Worked problems in minibinder design: a Corynebacterium DDE-type recombinase

The target is a DDE-type integrase/transposase/recombinase from Corynebacterium, possibly one domain of it: MPTTHLCGDITYLRTGQGWMYLATVIDLTTRMIVGWQISERMTTNLVEDALVMAHKAGYVAGNAIVHTDRGSQYTSKQFAAATCRMDVRLSLRSH

The binder is an 84-residue minibinder, and the starting design is: MEEDEEMAEMLEAIAKLFKELKKINEKSFSKKFKKPLEHYIKALEILVKALKTLPKGSRDYRIVKQTYRFIFNNLEEMIEKLKQ

This is the structural model for those sequences.
């Protein structure tokens, strides 16, 4: 059941030997996690991989909106291109 | 006590899935299934470790626990399909 509204988020995980970063994609209708990726680096690939997972699994409707903060990962040209390829609109928080 | 017991149960559940994965890998001879599925196992272990340090009841704690369940269920389904 694909959704038209999603949220992308990064959670900072302390591991005792450094930080790990969990990117998640959440279906705002069901409040369920529908995509994820984890990495030692907080990069565009981290957040893109999480969204690609949700899209490949069929959770993302055409013309869906993904809401995110203005983190450099989400504002990059790479991420914008990825959302365009997936027929997804990116909505960056203004604050 | 409940928190420690829950984490131990989560780690035991991960260990069971890893054992099943190793058995499947030995039978199938295919290494390409092993690496992606072991990445999921490692992610689960990282998430359990993170739950030990995150404030219980925090938004981050809930997200991490939710993500653990999502990954675990998906991995369990993949392993069951490979056993057939």
């Amino acid at each position: 059941m694909p959704t038209t509204h999603l949220c992308g988020d990064i959670t900072y995980l302390r591991t005792g030997q450094g930080w790990m970063y969990l990117a998640t994609v959440i279906d705002l209708t069901t409040r369920m996690i529908v995509g994820w990726q984890i990495s030692e680096r907080m990069t565009t690939n981290l957040v893109e991989d999480a969204l690609v997972m949700a899209h490949k699994a069929g959770y993302v409707a055409g013309n869906a909106i993904v809401h995110t903060d203005r983190g450099s990962q989400y504002t990059s040209k790479q991420f914008a291109a990825a959302t365009c390829r997936m027929d997804v609109r990116l909505s960056l928080r203004s604050h | 006590m409940e928190e420690d017991e829950e984490m131990a149960e989560m780690l035991e559940a991960i260990a069971k899935l890893f054992k099943e994965l190793k058995k499947i890998n030995e039978k199938s001879f295919s290494k390409k299934f092993k690496k992606p599925l072991e990445h999921y196992i490692k992610a689960l272990e990282i998430l359990v470790k993170a739950l030990k340090t995150l404030p219980k009841g925090s938004r981050d704690y809930r997200i991490v626990k939710q993500t653990y369940r999502f990954i675990f269920n998906n991995l369990e389904e993949m392993i069951e399909k490979l056993k057939q």

Enzymes of this family cut and join DNA using a cluster of acidic residues. The site here is mostly strand surface. Its greasy part includes the target's Leu13, Met20, Leu22, Ile33, Val34, Trp36 and Ile38; beside it lie a polar loop, Thr15 to Gln17, and the acidic Asp9. The binder lays helices 2 and 3 across it. Tyr40, Ala43, Thr67, Phe70 and Ile71 of the binder all touch the target's Trp36, while binder Arg59 forms a salt bridge with Asp9.

Every structure and every verdict on binding below is computed; nothing was measured in a laboratory. All edits are in the binder, and each candidate is compared with the parent, the best design so far.

1. Q: The first candidate carries Thr53Ser + Arg59Gln + Thr67Trp. In the parent, Thr53 sits near the target's Arg14, Arg59 pairs with Asp9, and Thr67 packs against Leu22 and Trp36. What follows?
A: The candidate is much less likely to bind, by the model, so the starting design remains the parent. Gln59 has no steady contact; being uncharged, it cannot replace the salt bridge. Trp67 reaches Leu22, Thr24 and Ile33 but leaves Trp36, and Ser53 bonds to the backbone of Gly16. The whole pose shifts, so the blame cannot be divided among the edits.

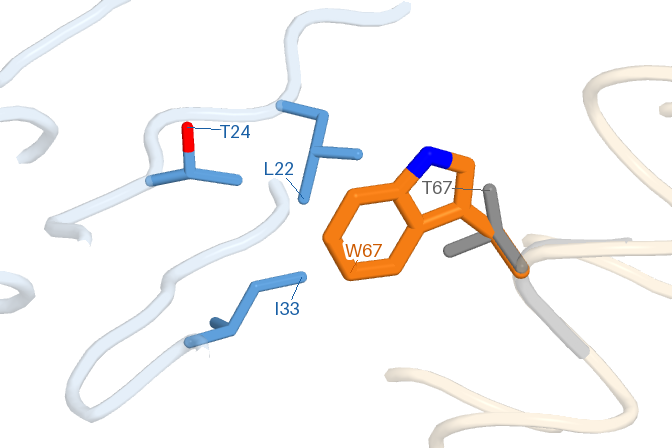
Thr67Trp, with the old side chain gray, the new one orange and the target's Leu22, Thr24 and Ile33 blue; the old binder is laid onto the new pose. The close-ups each come from a single predicted structure, whose polar contacts are dashed; only those that persist from model to model count as bonds in the text.

2. Q: Next comes Lys49Asp + Asn74Gln. Lys49, on helix 2, only grazes the target's Thr15, and Asn74, on helix 3, has no steady contact. Does either edit find a partner?
A: Both do, and the candidate is more likely to bind, by the model; it becomes the parent. Asp49 packs on Thr15 and hydrogen-bonds to the backbone of Gly16, while Gln74 hydrogen-bonds to Trp36. A plausible reading is that the polar loop suits a short acid and that the longer amide reaches farther, though the two edits are not separated.

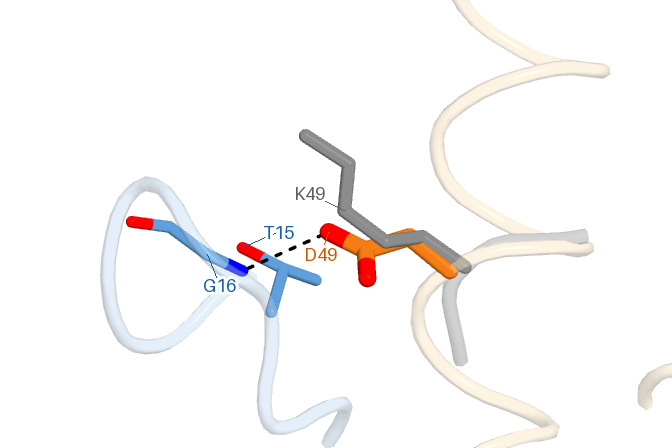
Lys49Asp beside the target's Thr15 and Gly16.

3. Q: Three helix 3 edits come together: Thr67Asp + Phe70Trp + Gln74Met. Thr67 packs on the target's Leu22 and Trp36, Phe70 on Ile33, Val34 and Trp36, and Gln74 hydrogen-bonds to Trp36. Can the helix absorb all three?
A: The edits are expected to hurt badly, and the parent stays. The model finds no pose it trusts, so there are no new contacts to read. A charged Asp67 facing Leu22 and Trp36 is a reasonable suspect, but the trio hides each edit's share.

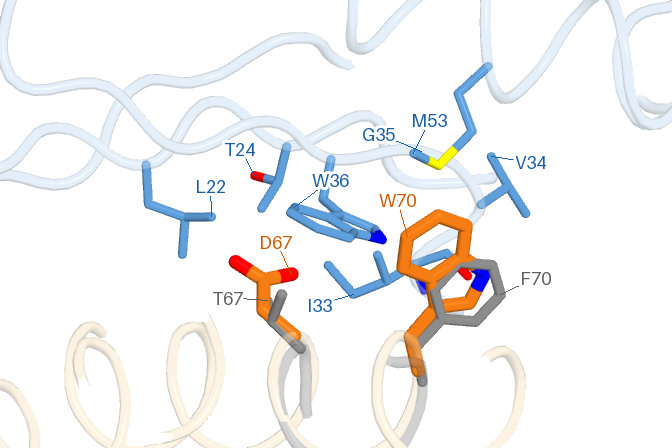
Phe70Trp and Thr67Asp near the target's Leu22, Ile33, Val34 and Trp36, with the variant laid onto the earlier design's pose.

4. Q: Now Glu3Lys + Thr53Asn + Glu77Asp. Glu3 and Glu77 touch nothing on the target; Thr53 hydrogen-bonds to the backbone of Arg14. What could change at the interface?
A: This candidate is predicted to be the better binder and becomes the new parent. Asn53 keeps the bond to the Arg14 backbone and also packs on that residue, perhaps because its side chain is larger. Lys3 and Asp77 still make no contact. The gain may therefore lie at 53, but no candidate tests that edit alone.

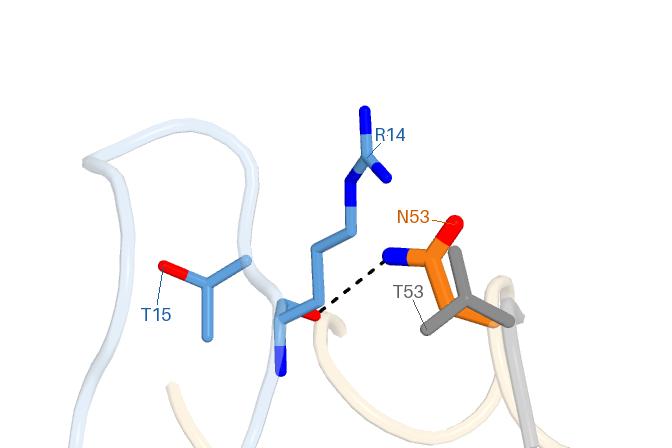
Thr53Asn beside the target's Arg14 and Thr15.

5. Q: Consider Tyr40Phe + Val64Ala. Tyr40 packs on the target's Trp36, and Val64 lies at the edge of Leu13. Does losing a hydroxyl and some bulk matter?
A: Hardly: the candidate is about as likely to bind as the parent, which is kept. Phe40 still packs on Trp36, and Ala64 lies loosely near Leu13 and Leu22. The aromatic ring, rather than the hydroxyl, probably does the work at 40.

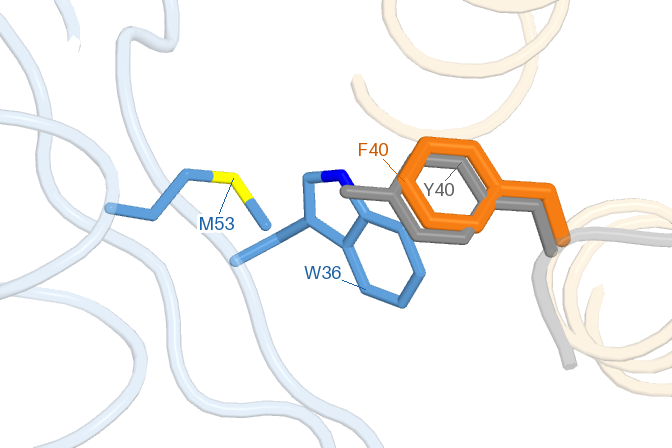
Tyr40Phe beside the target's Trp36 and Met53.

6. Q: Tyr40Phe returns, this time with Phe33Asp. Tyr40 packs on the target's Trp36; Phe33, also on helix 2, has no steady contact. What does swapping a greasy residue for an acid do there?
A: No real difference is predicted, and the parent stays. Phe40 again covers Trp36, and Asp33 is as remote from the target as Phe33 was, which fits the flat result.

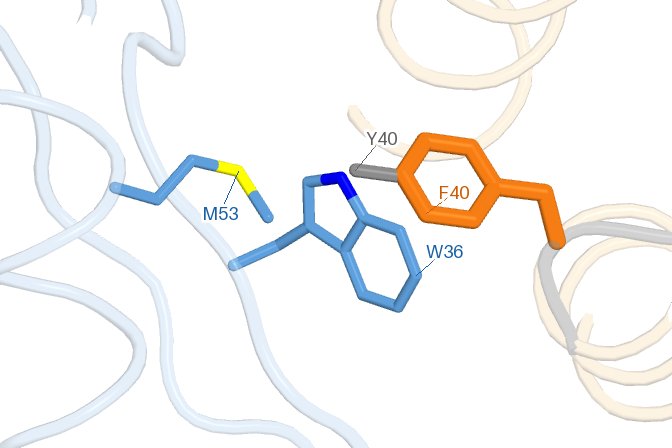
Tyr40Phe, drawn with the target's Trp36 and Met53.

7. Q: Tyr40Trp + Phe70Tyr + Ile71Val reshapes the cluster around the target's Trp36. All three old residues pack on it, and Phe70 also covers Ile33 and Val34. Are these conservative swaps harmless?
A: Not as a set: the candidate is less likely to bind, by the model, and the parent is retained. Trp40, Tyr70 and Val71 touch the same target residues as before, yet the unedited Gln74 loses its hydrogen bond to Trp36. That loss may contribute, but the contacts do not show which edit is responsible.

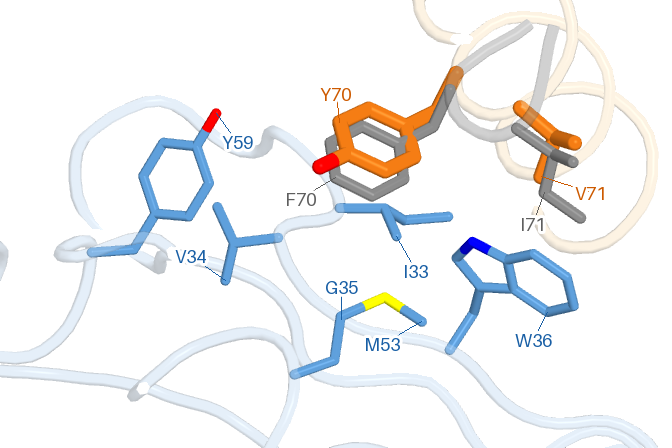
Phe70Tyr and Ile71Val near the target's Ile33, Val34, Trp36 and Tyr59.

8. Q: His39Val + Tyr40Phe alters two neighbors on helix 2. His39 brushes the target's Trp36 and Gln37, while Tyr40 packs on Trp36. Is the histidine needed?
A: Apparently not; the prediction is level with the parent, which carries on. Val39 has no steady contact, and Phe40 keeps its place on Trp36. The histidine's touch was slight to begin with, so little was there to lose.

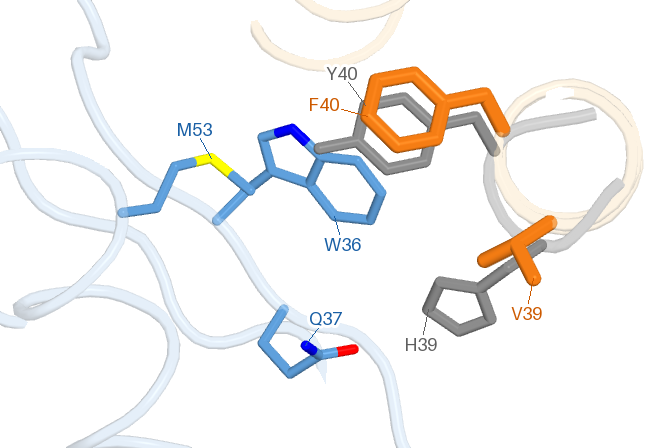
Tyr40Phe and His39Val beside the target's Trp36, Gln37 and Met53.

9. Q: Lys16Glu + Glu45Lys reverses one charge on helix 1 and one on helix 2. Neither old residue has a steady target contact. Does the swap register?
A: The model sees no meaningful change, so the parent remains. Glu16 and Lys45 also stay clear of the target, which likely explains the indifference.

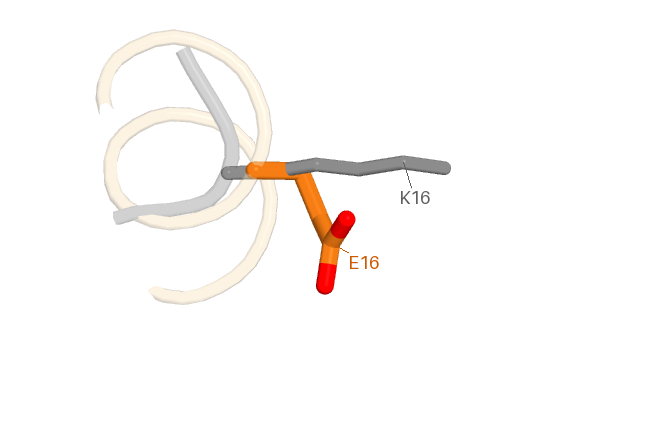
Lys16Glu on helix 1, with no target residue close enough to be drawn.

10. Q: Leu11Glu + Glu38Lys again edits positions without steady target contact, Leu11 on helix 1 and Glu38 on helix 2. Will it behave differently?
A: It is expected neither to help nor to hurt, and the parent is unchanged. Glu11 and Lys38 gain no partner on the target. As far as the model can tell, a charge is tolerated at 11.

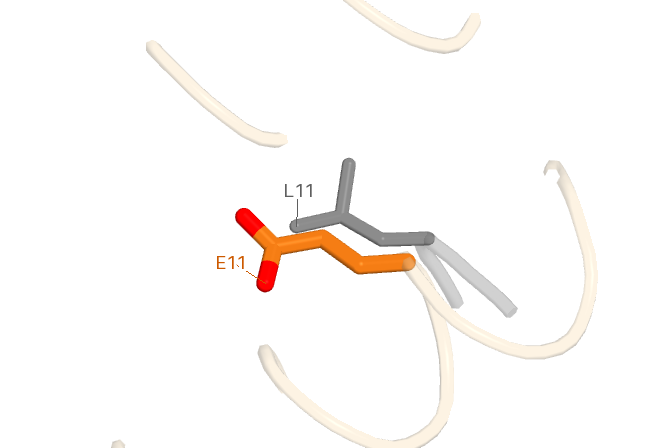
Leu11Glu on helix 1, with no target residue near enough to be drawn.

11. Q: In Glu2Ser + Glu45Lys + Gln66Asn, only Gln66 meets the target: it hydrogen-bonds to the backbone of Arg31 and packs on Ile33. What does a shorter amide cost?
A: Little, it seems, as the candidate comes out about even and the parent is kept. Asn66 just grazes Ile33, and the bond to Arg31 is gone, probably because the side chain is shorter. Ser2 and Lys45 touch nothing. The contact at 66 looks dispensable.

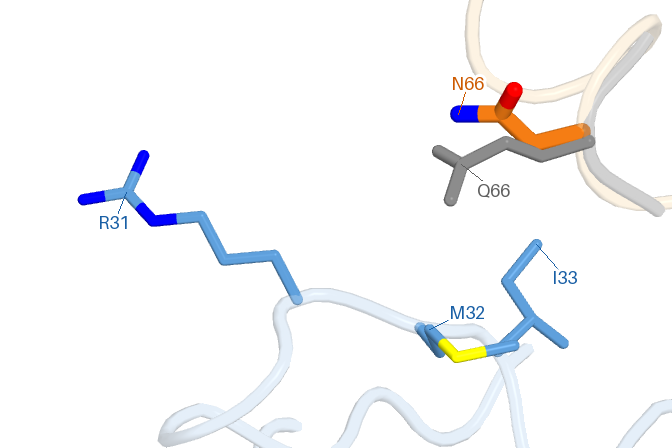
Gln66Asn beside the target's Arg31, Met32 and Ile33.

12. Q: His39Tyr + Thr67Val adds an aromatic ring on helix 2 and a greasier residue on helix 3. His39 brushes the target's Trp36 and Gln37; Thr67 packs on Leu22 and Trp36. Do more contacts mean a better binder?
A: Not here: the likelihood of binding is about the same, and the parent stays. Tyr39 packs on Trp36 and hydrogen-bonds to Gln37 and to the backbone of Ile38, while Val67 adds Ile33 to its old partners. Why these gains bring no benefit is not evident from the contacts.

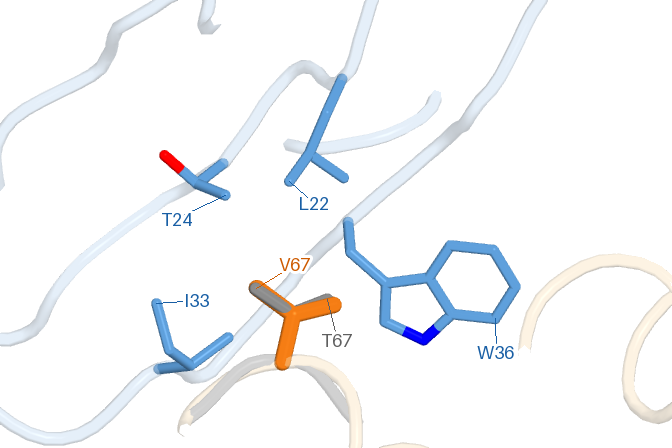
Thr67Val among the target's Leu22, Thr24, Ile33 and Trp36.

13. Q: Leu47Tyr + Val64Met + Gln74Leu changes three sites. Leu47 packs on the target's Ile38, Val64 lies near Leu13, and Gln74 hydrogen-bonds to Trp36. Can larger or greasier side chains fit?
A: The candidate is far less likely to bind, by the model, leaving the parent in place. No trustworthy pose emerges. Leu74 cannot form the side-chain hydrogen bond and Tyr47 is bulkier than leucine; either could matter, and the trial cannot say which.

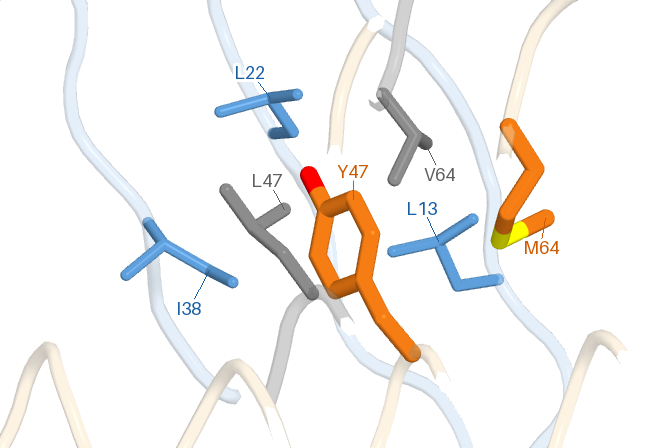
Leu47Tyr and Val64Met near the target's Leu13, Leu22 and Ile38.

14. Q: Ile46Asn + Ala50Met edits the face of helix 2. Ile46 packs on the target's Met20 and Ile38, and Ala50 on Leu13. What happens when one becomes polar and the other large?
A: A severe loss is predicted, and the parent is kept. The model no longer places the binder with confidence. Polar Asn46 suits a greasy patch poorly, and Met50 may be too big for its spot, but the edits are not separated.

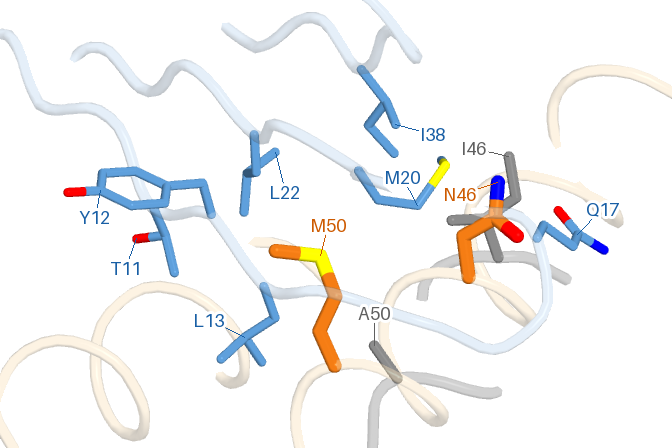
Ala50Met and Ile46Asn near the target's Leu13, Met20, Leu22 and Ile38.

15. Q: Ala50Lys + Ile63Val returns to position 50. Ala50 packs on the target's Leu13; Ile63 is loosely near Asp9, Thr11, Leu22, Thr24 and Ile33. Does a long charged residue fare any better?
A: No, the pair is expected to hurt greatly, and the parent holds. Again no reliable pose appears. Lys50 puts charge and length against Leu13, the likelier problem, since Ile63Val is a mild trim; that remains an inference.

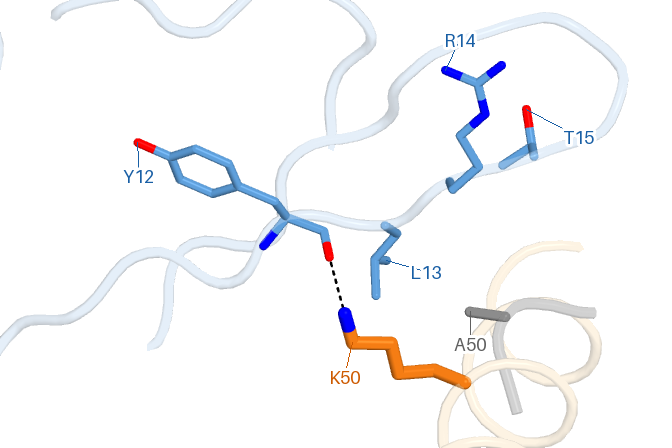
Ala50Lys near the target's Tyr12, Leu13, Arg14 and Thr15.

16. Q: Ala43Gly + Gln66Asn + Lys81Arg trims two contacts. Ala43 packs on the target's Trp36, Gln66 bonds to the Arg31 backbone and packs on Ile33, and Lys81 touches nothing. Do the small losses add up?
A: Not noticeably: the model rates candidate and parent alike, and the parent continues. Gly43 lies only loosely near Ile38, Asn66 barely reaches Ile33, and Arg81 is still free. The trimmed contacts were probably minor ones.

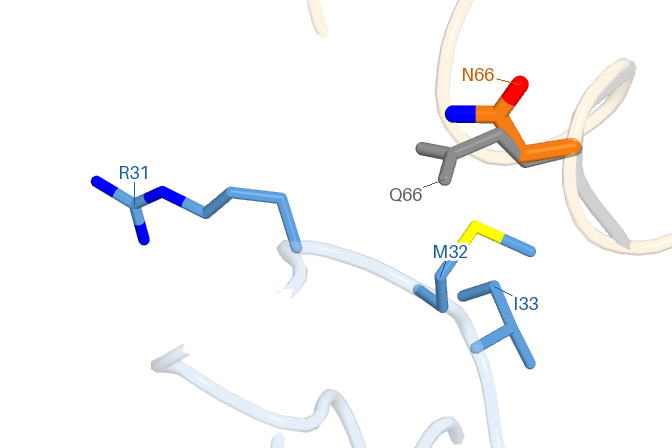
Gln66Asn with the target's Arg31, Met32 and Ile33.

17. Q: Tyr40Phe + Ala43Gly + Asn73Met combines two edits already seen with a new one. Tyr40 and Ala43 pack on the target's Trp36; Asn73 has no steady contact. Is there any shift?
A: None worth noting, so the parent is unchanged. Phe40 keeps Trp36, Gly43 sits loosely by Ile38, and Met73 comes only marginally near Tyr59. The retained ring at 40 may be enough to hold this edge.

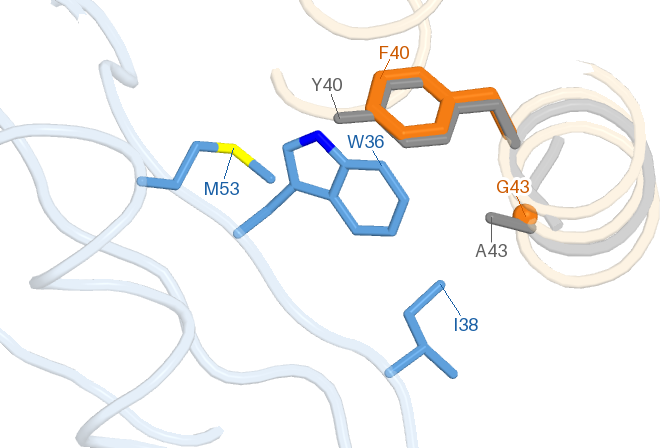
Tyr40Phe and Ala43Gly near the target's Trp36, Ile38 and Met53.

18. Q: Last, Asp49Asn + Asp60Leu + Phe70Leu. Asp49 packs on the target's Thr15 and bonds to the Gly16 backbone, Asp60 packs on Thr11, and Phe70 covers Ile33, Val34 and Trp36. Can neutral and non-aromatic residues stand in?
A: The candidate is much less likely to bind, by the model, and the parent stands. Asn49 loses its steady contact, Leu60 hardly meets Thr11, and Leu70 keeps its partners without an aromatic ring. Leu47 and Asn53 also lose their packing on Ile38 and Arg14. Losing the acid at 49 may weaken the hold on the loop, but the edits share the blame.

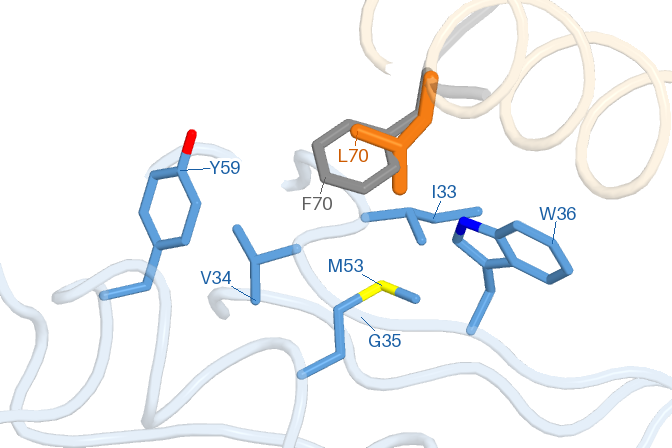
Phe70Leu near the target's Ile33, Val34, Trp36 and Tyr59.

The best design is therefore the parent set in the fourth trial, the start plus Glu3Lys + Lys49Asp + Thr53Asn + Asn74Gln + Glu77Asp, and it is predicted to bind better than the start: MEKDEEMAEMLEAIAKLFKELKKINEKSFSKKFKKPLEHYIKALEILVDALKNLPKGSRDYRIVKQTYRFIFNQLEDMIEKLKQ

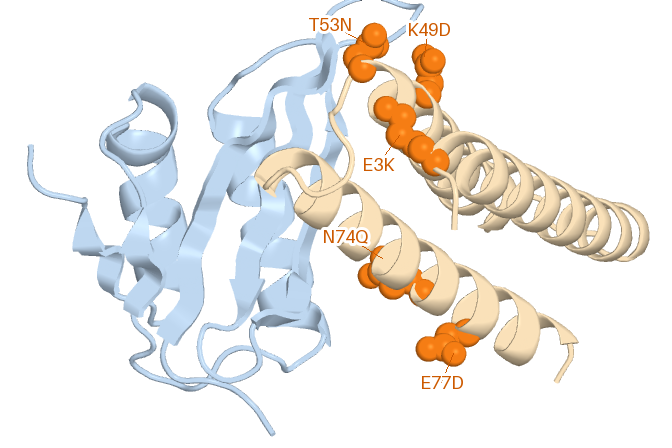
The whole final complex, target pale blue and binder pale orange, with the side chains that differ from the start as orange spheres.

What this target wants from a binder

The predictions favor a greasy, well-fitted core with polar contacts around it. On helix 2, keep an aromatic ring at 40 against the target's Trp36; phenylalanine serves as well as tyrosine. Keep Ile46 and Leu47 greasy, and 50 small: methionine and lysine there both appeared in failed pairs. Toward the loop, Asp49 and Asn53 look favorable, though each arrived with other edits.

On helix 3, Phe70 is the safest choice, since tryptophan, tyrosine and leucine all came in losing sets. Position 67 accepts threonine or valine, while aspartate and tryptophan appeared only in failures. Arg59, opposite Asp9, and Gln74, beside Trp36, are worth keeping, with the same caution about combined edits.

Positions 39, 43 and 66 are forgiving, and the charge changes tried away from the interface made little difference. Avoid charge or excess bulk against the greasy strands, and do not assume that added contacts mean better predicted binding.